# Editing a minibinder against IMP3

The target is IMP3, a protein of the U3 small nucleolar ribonucleoprotein, here from Alveolata.

Target sequence: MRQLKYHEQKLLKKVNLYSWKREYNERETKIARRYYIQDREDYVKYNRLCGYITKLVSGLRKLDPNDEFRIKATSELLNKLYHMGVISSRMSLEVIEHLPASAFCRRRLAVVLVQLKFCPDLKDAVTFIEQGHIRIGPNVIYDPAYHVSRDIEDFITWSQGSKIKRAIDKFNNTLDDFELLGN

Starting design: QDEEEDEEEQEKKKKKLQKLLKFIIEFLLKILDGGGDDDDEDAFEFIIELILEALDDRDEEFDEDEREERQQ

Modelled complex:
Amino acid sequence: MRQLKYHEQKLLKKVNLYSWKREYNERETKIARRYYIQDREDYVKYNRLCGYITKLVSGLRKLDPNDEFRIKATSELLNKLYHMGVISSRMSLEVIEHLPASAFCRRRLAVVLVQLKFCPDLKDAVTFIEQGHIRIGPNVIYDPAYHVSRDIEDFITWSQGSKIKRAIDKFNNTLDDFELLGN
Amino acid sequence: QDEEEDEEEQEKKKKKLQKLLKFIIEFLLKILDGGGDDDDEDAFEFIIELILEALDDRDEEFDEDEREERQQ
């Protein structure tokens, strides 16, 4: 049975933990249903990232719009989020000032498969991923929560060729594993 | 003449804000790049909350009263 230390409890009080968790759980459930999220902690992480981004934008706005640091930091942040596929525009801080957690949810591999028309719905997409039918480049990805950046999106394919090639290799190779030959 | 200390204090706060923002940006970009280990994630969350708290030390109150109201 683990308890928080005194200083940890004081830090949690400053975050207003109890009321934040209740409203958070309602939104968490709504998002988890919409995007078929298996691990509720994923929404927690997305929402925290969005909160951090919102506070960072608030801090950047306190600086002069012509400040060299503000301009550089804004560009780096927007470019990074754009390449992750979380935003569709890099025009200004307003794009990310109120970034919703759903922007991250939409980049989950299962959701991208539905968007790309690999699967008709999210339940099938998650099942296909977990069964190893989806690969990105040379690697089979088993995690439906895998984050798909803009660069990786073009390399998503079916692993059917690998499945067929593996079966052919098993048949041609003298594998000692009777499981492979017996069934 | 009595405002010279205010200008020096404001410049000092601006430099502090820039340093904190730079640290947070580098930290956030690392989180976005790596995803990180679960152990690193806990350390990141603690450090980020301390830094965000420092950014909010402009004497604005946090919503601790809201938490107490909801603890009925």

This 72-residue binder lays its first helix across a largely helical, hydrophobic surface. Binder Leu21 sits against target Gly59, Leu60 and Phe69, while binder Leu32 meets target Leu49, Lys80 and Met84. The second helix runs past target Arg48, Tyr52 and Lys55.

All structures and binding outcomes here are computed, not measured. Each trial edits the best binder so far, called the template.

## Along the first two helices

Trial 1. Leu21 rests on target Gly59, Leu60 and Phe69, Glu45 pairs with target Arg48, and Glu66 has no steady contact. Do Leu21→Ala, Glu45→Lys and Glu66→Ser disrupt association with the target?

Prediction: Yes, association is disrupted, and no reliable pose emerges. Shrinking a hydrophobic anchor and reversing a paired charge are both plausible causes.

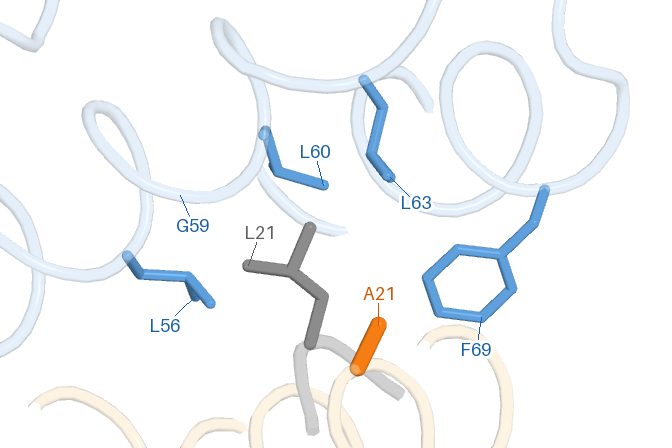
Leu21→Ala near target Gly59, Leu60 and Phe69, with the old side chain gray, the new one orange and target residues blue. Throughout, dashed lines are the polar contacts of just the one model drawn; the text goes by what most predictions agree on, which may be fewer bonds.

Trial 2. Leu52 leans on target Lys55, while Arg70 has no regular partner. Should Leu52→Asp and Arg70→Tyr be avoided?

Prediction: Not necessarily; they are neutral. The binder shifts and Asp52 forms a salt bridge with target Lys55, perhaps compensating for the lost packing. The template stays.

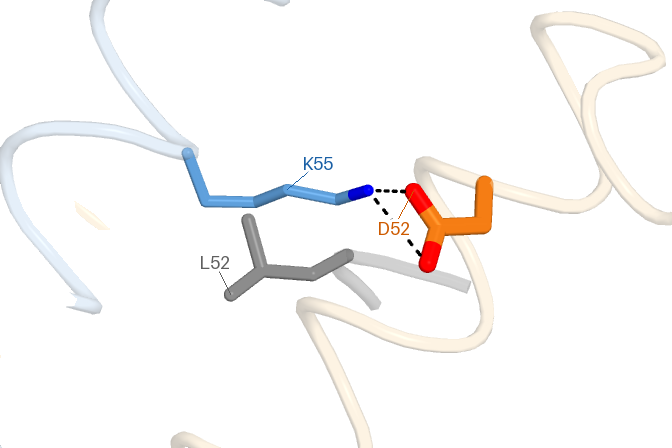
Leu52→Asp beside target Lys55, with the old binder overlaid on the new pose.

Trial 3. Leu29 touches target Lys80, Ile31 grazes target Leu49, and Ile48 meets target Tyr52. Do Leu29→Phe, Ile31→Met and Ile48→Met leave binding better or worse?

Prediction: Much better, and this becomes the template. In a shifted pose, Phe29 spans target Glu76, Leu77 and Lys80, Met31 reaches target Tyr52, and Met48 lies against target Lys55. Binder Leu28 also gains target Ile53. Broader nonpolar coverage probably outweighs the lost bridge from binder Glu45 to target Arg48, though no single edit can take the credit.

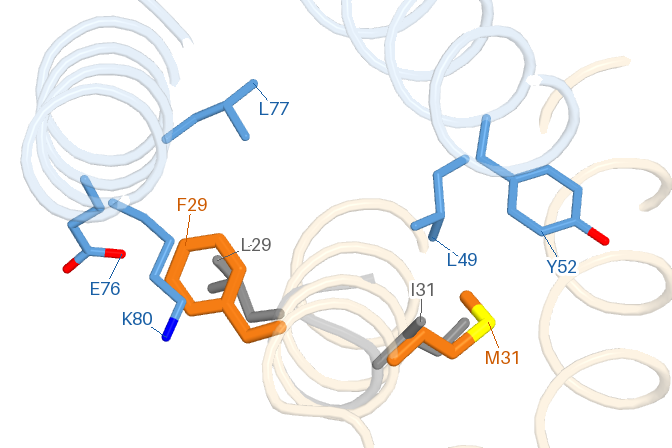
Leu29→Phe and Ile31→Met among target Leu49, Tyr52, Glu76, Leu77 and Lys80.

Trial 4. Lys22 lies against target Phe69, Met31 against target Tyr52, and Glu69 has no steady contact. Do Lys22→Arg, Met31→Arg and Glu69→Pro disrupt association?

Prediction: No, association is essentially unaffected, so the template stands. Arg22 adds a salt bridge to target Glu76, but Arg31 leaves target Tyr52 and approaches the positive target Lys45. These effects may cancel.

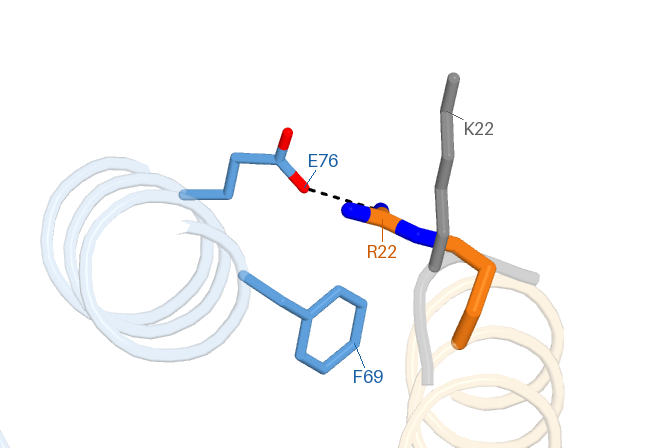
Lys22→Arg beside target Phe69 and Glu76.

## The first helix and its neighbors

Trial 5. Leu28 touches target Ile53, Leu32 nestles among target Leu49, Lys80, Met84 and Phe104, and Gln72 has no lasting contact. Should Leu28→Tyr, Leu32→Phe and Gln72→Asn be avoided?

Prediction: Yes, binding drops sharply and the pose becomes uncertain. The aromatic rings may be too bulky for spaces that accommodate leucine.

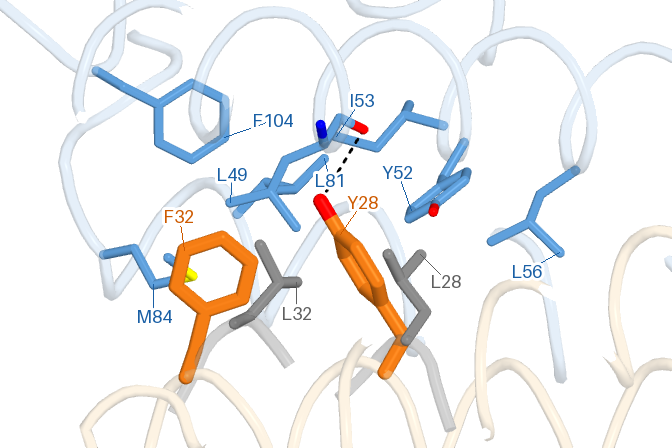
Leu32→Phe and Leu28→Tyr near target Leu49, Ile53, Met84 and Phe104.

Trial 6. Gln18 hydrogen-bonds to target Asp67 and contacts target Leu63 and Phe69, while Phe44 rests on target Tyr52. Is binding better or worse with Gln18→Asn and Phe44→Ser?

Prediction: Worse. Asn18 keeps only target Phe69, Ser44 loses target Tyr52, and binder Glu45 no longer hydrogen-bonds to that tyrosine. Both replacements seem too short to maintain the old contacts.

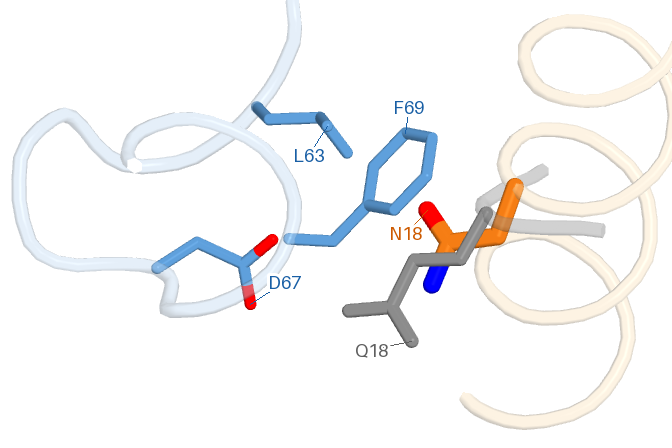
Gln18→Asn beside target Leu63, Asp67 and Phe69.

Trial 7. Leu17 touches target Leu63, Phe29 covers target Glu76, Leu77 and Lys80, Leu32 occupies its pocket by target Met84, and Glu45 hydrogen-bonds to target Tyr52. Do Leu17→Phe, Phe29→Tyr, Leu32→Phe and Glu45→Arg disrupt association?

Prediction: Yes, severely, leaving no dependable pose. Phe32 again falls under suspicion, although the added hydroxyl at 29 or either other edit could contribute.

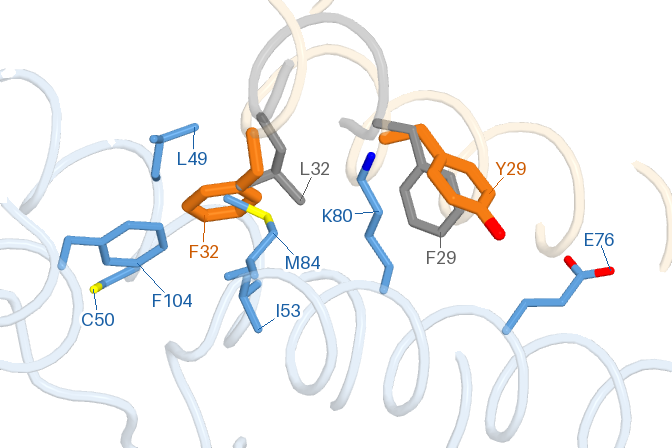
Leu32→Phe and Phe29→Tyr near target Leu49, Glu76, Lys80 and Met84, overlaid on the template's pose.

Trial 8. Gln18 contacts target Leu63, Asp67 and Phe69, and Phe29 lies across target Glu76, Leu77 and Lys80. Should Gln18→His and Phe29→Ala be avoided?

Prediction: As a pair, yes; binding falls steeply. The binder cannot be placed with confidence. Alanine removes a broad hydrophobic surface, making it the likelier cause.

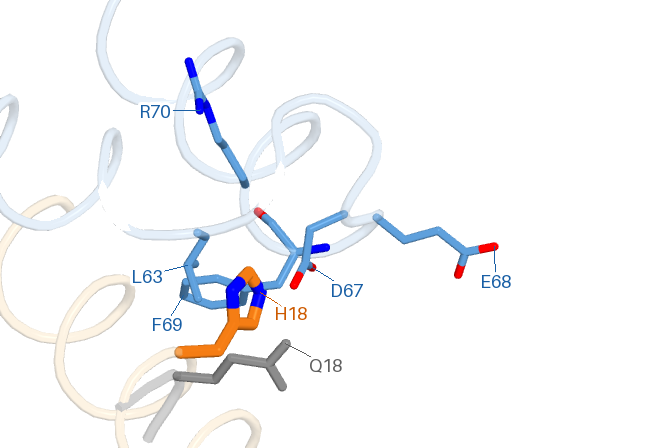
Gln18→His near target Leu63, Asp67 and Phe69, overlaid on the template's pose.

## The loop and the hydrophobic contacts

Trial 9. In the loop after the second helix, Leu55 touches target Lys62 and Asp56 now has no steady partner. Do Leu55→Ala and Asp56→Glu leave binding better or worse?

Prediction: Neither; binding looks about equal, and the template is retained. With a shift in pose, Ala55 still reaches target Lys62, suggesting that bulk is unnecessary here.

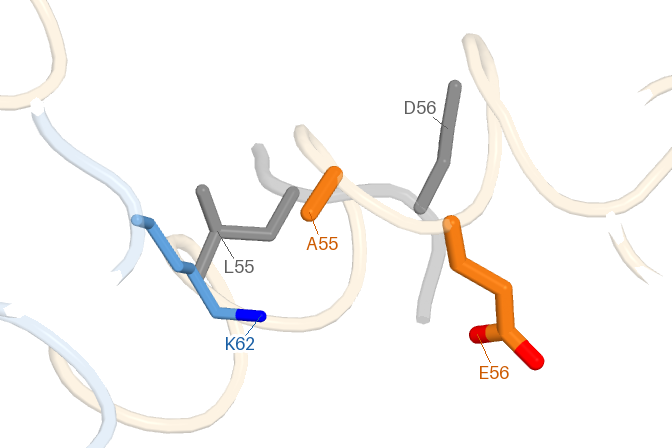
Leu55→Ala and Asp56→Glu near target Lys62.

Trial 10. Leu32 sits in its pocket, Asp33 and Asp57 form salt bridges with target Lys80 and Lys62 respectively, and Glu69 is unpartnered. Do Leu32→Trp, Asp33→Phe, Asp57→Leu and Glu69→Ser disrupt association?

Prediction: Yes, association is badly disrupted, with no trustworthy pose. Tryptophan may overfill the pocket, and the acids that paired with the target's lysines are gone too.

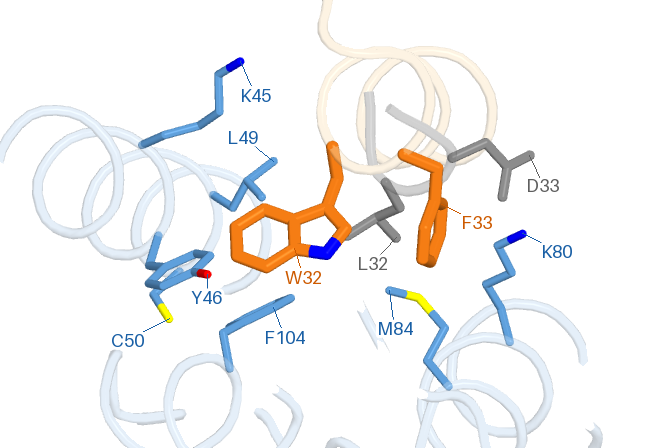
Leu32→Trp and Asp33→Phe near target Leu49, Lys80, Met84 and Phe104, overlaid on the template's pose.

Trial 11. Leu21 is surrounded by target Gly59, Leu60, Leu63 and Phe69, while Glu64 and Arg70 make no steady contacts. Should Leu21→Gln, Glu64→Ser and Arg70→Lys be avoided?

Prediction: Yes, binding drops greatly and the placement is unresolved. Burying a polar amide is probably costly. Together with trial 1, this suggests that position 21 needs both bulk and hydrophobicity.

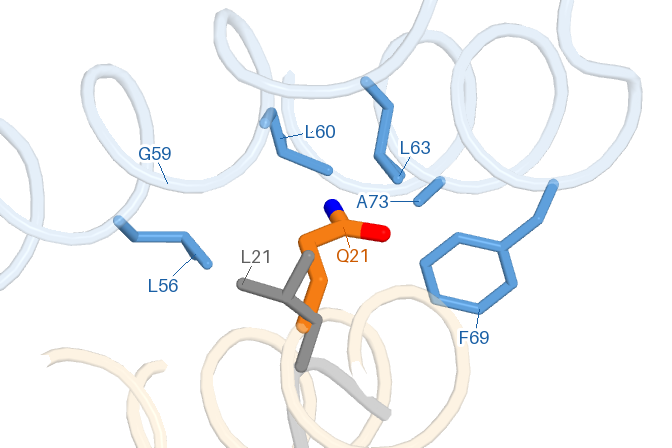
Leu21→Gln among target Gly59, Leu60, Leu63 and Phe69, overlaid on the template's pose.

## Around target Asp67 and Tyr52

Trial 12. Lys14 and Gln18 both bond to target Asp67, with Gln18 also touching target Leu63 and Phe69. Ile24 brushes target Leu56, and Glu26 has no regular contact. Is binding better or worse with Lys14→Arg, Gln18→His, Ile24→Ala and Glu26→Arg?

Prediction: Better, and all four edits enter the template. His18 keeps the hydrogen bond and the target Phe69 contact, while Arg14 only skims target Asp67. The pose shifts, bringing binder Glu41 against target Tyr52. These contacts don't clearly explain the gain, but tolerance of His18 points further to Ala29 as the problem in trial 8.

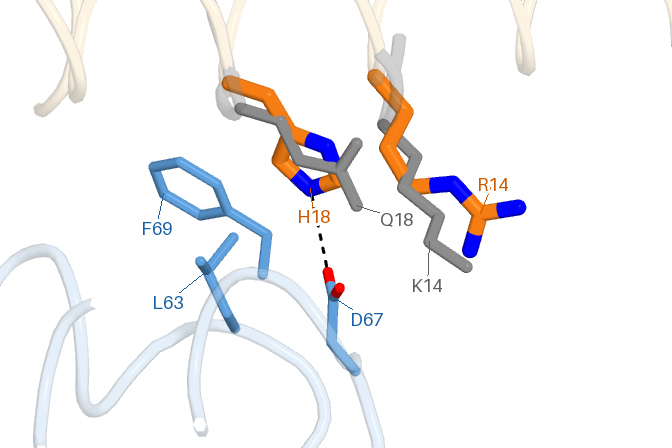
Gln18→His and Lys14→Arg near target Leu63, Asp67 and Phe69.

Trial 13. Leu28 meets target Ile53, Phe44 meets target Tyr52, Met48 covers target Lys55 and Leu56, and Glu53 has no steady partner. Do Leu28→Phe, Phe44→Met, Met48→Gln and Glu53→Arg disrupt association?

Prediction: Yes, association weakens. Phe28 spreads across target Leu49, Tyr52, Ile53, Leu56 and Leu77, but Gln48 loses target Leu56. As the binder shifts, its Leu21 leaves target Leu63 and its Leu32 leaves target Leu81. The ring may gain contacts at its neighbors' expense.

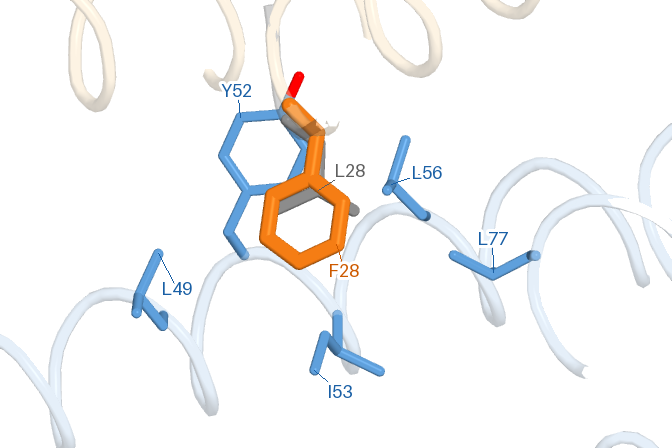
Leu28→Phe among target Leu49, Tyr52, Ile53, Leu56 and Leu77.

Trial 14. Glu41 forms a salt bridge with target Arg48 and touches target Tyr52, while Leu55 rests on target Lys62. Should Glu41→Lys and Leu55→Ser be avoided?

Prediction: No, they boost binding, and both are carried forward. Lys41 lies against target Arg48 despite their like charges, and Ser55 only grazes target Lys62, so local chemistry doesn't explain the gain. A shifted pose might: binder Leu17 now reaches target Lys62, and binder Leu21 regains target Gly59.

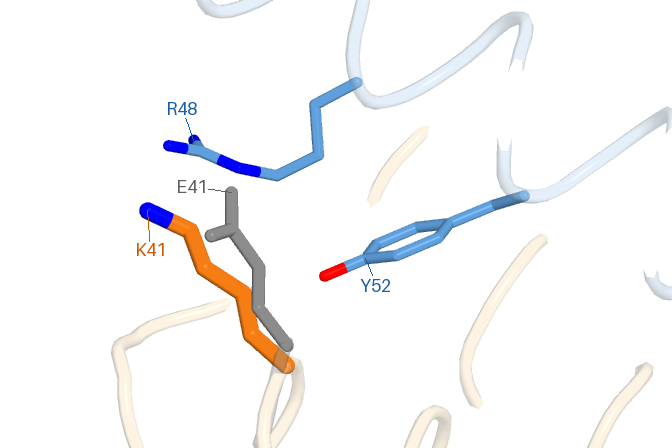
Glu41→Lys near target Arg48 and Tyr52.

Trial 15. Ile25 rests on target Leu56, Lys41 on target Arg48, and Glu69 has no steady contact. Do Ile25→Thr, Lys41→Glu and Glu69→Arg leave binding better or worse?

Prediction: Neither; it is about the same, so the template holds. Glu41 recovers its salt bridge and hydrogen-bonds to target Tyr52, while Thr25 nearly loses target Leu56. The changes may offset each other, and neither charge at 41 is clearly preferable.

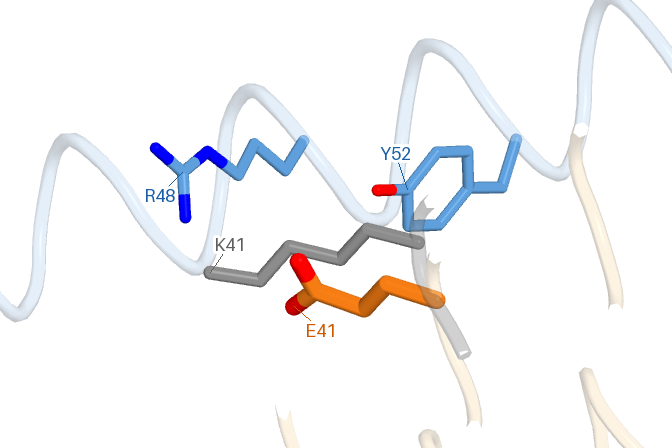
Lys41→Glu near target Arg48 and Tyr52.

## The third helix and the periphery

Trial 16. Asp65, Glu66, Glu68 and Glu69, in the third helix, all lack steady target contacts. Do Asp65→Glu, Glu66→Trp, Glu68→Gln and Glu69→Gln disrupt association?

Prediction: No, association is about unchanged, as is the template. Glu65, Trp66 and Gln68 brush target Trp20, Lys55 and Lys13 respectively, probably too lightly to matter.

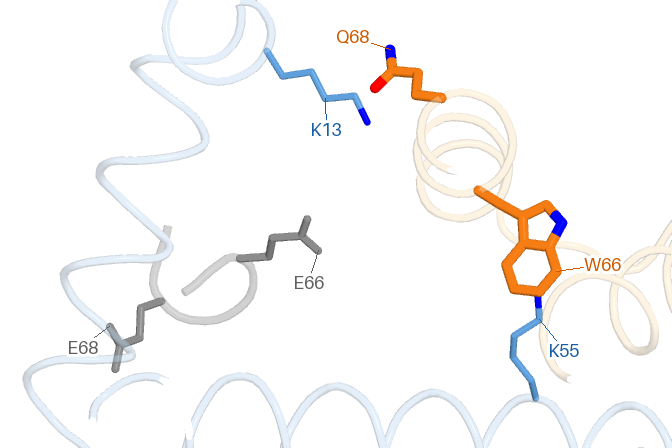
Glu66→Trp and Glu68→Gln near target Lys13 and Lys55, with the old binder overlaid on the new pose.

Trial 17. Arg14 now forms a salt bridge with target Asp67, while Asp59, Asp63 and Glu64 have no lasting partners. Should Arg14→Lys, Asp59→Ala, Asp63→Leu and Glu64→Met be avoided?

Prediction: Not necessarily; they are neutral and are not kept. Lys14 only brushes target Leu63 and Asp67, suggesting that this bridge is dispensable.

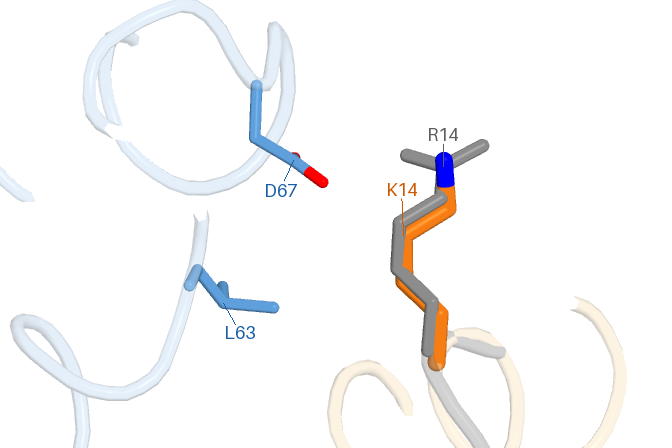
Arg14→Lys near target Leu63 and Asp67.

## What the target asks of a binder

The best design comes from trial 14 and combines the edits of trials 3, 12 and 14. It has a confidently modelled interface and is predicted to bind far better than the start.

Final design: QDEEEDEEEQEKKRKKLHKLLKFAIRFLFKMLDGGGDDDDKDAFEFIMELILEASDDRDEEFDEDEREERQQ

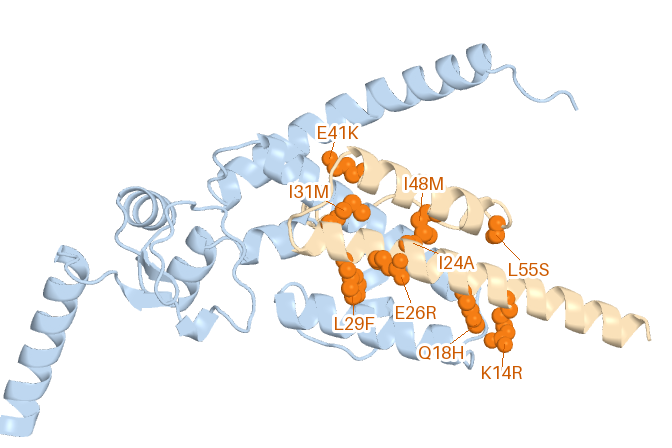
The final complex, with the target pale blue, the binder pale orange and side chains that differ from the start as orange spheres.

Because edits came in groups, the preferences at each position are inferences. The predictions favor a hydrophobic stripe on the binder's first helix: Leu21 against target Leu60, Leu63 and Phe69, Leu28 against target Ile53, Phe29 over target Leu77 and Lys80, and Leu32 in the pocket of target Leu49, Leu81, Met84 and Phe104.

Around that stripe, they favor histidine or glutamine at binder position 18, long enough to hydrogen-bond to target Asp67, and an acid at 33 facing target Lys80. On the second helix, Phe44 and Glu45 suit target Tyr52, and Met48 suits target Lys55 and Leu56. The third helix and binder position 55 look tolerant, and extra salt bridges bring no dependable predicted gain.

The predictions argue against small or polar replacements at binder positions 21 and 29, shortening 18 and 44 together, and aromatic rings at 28 or 32.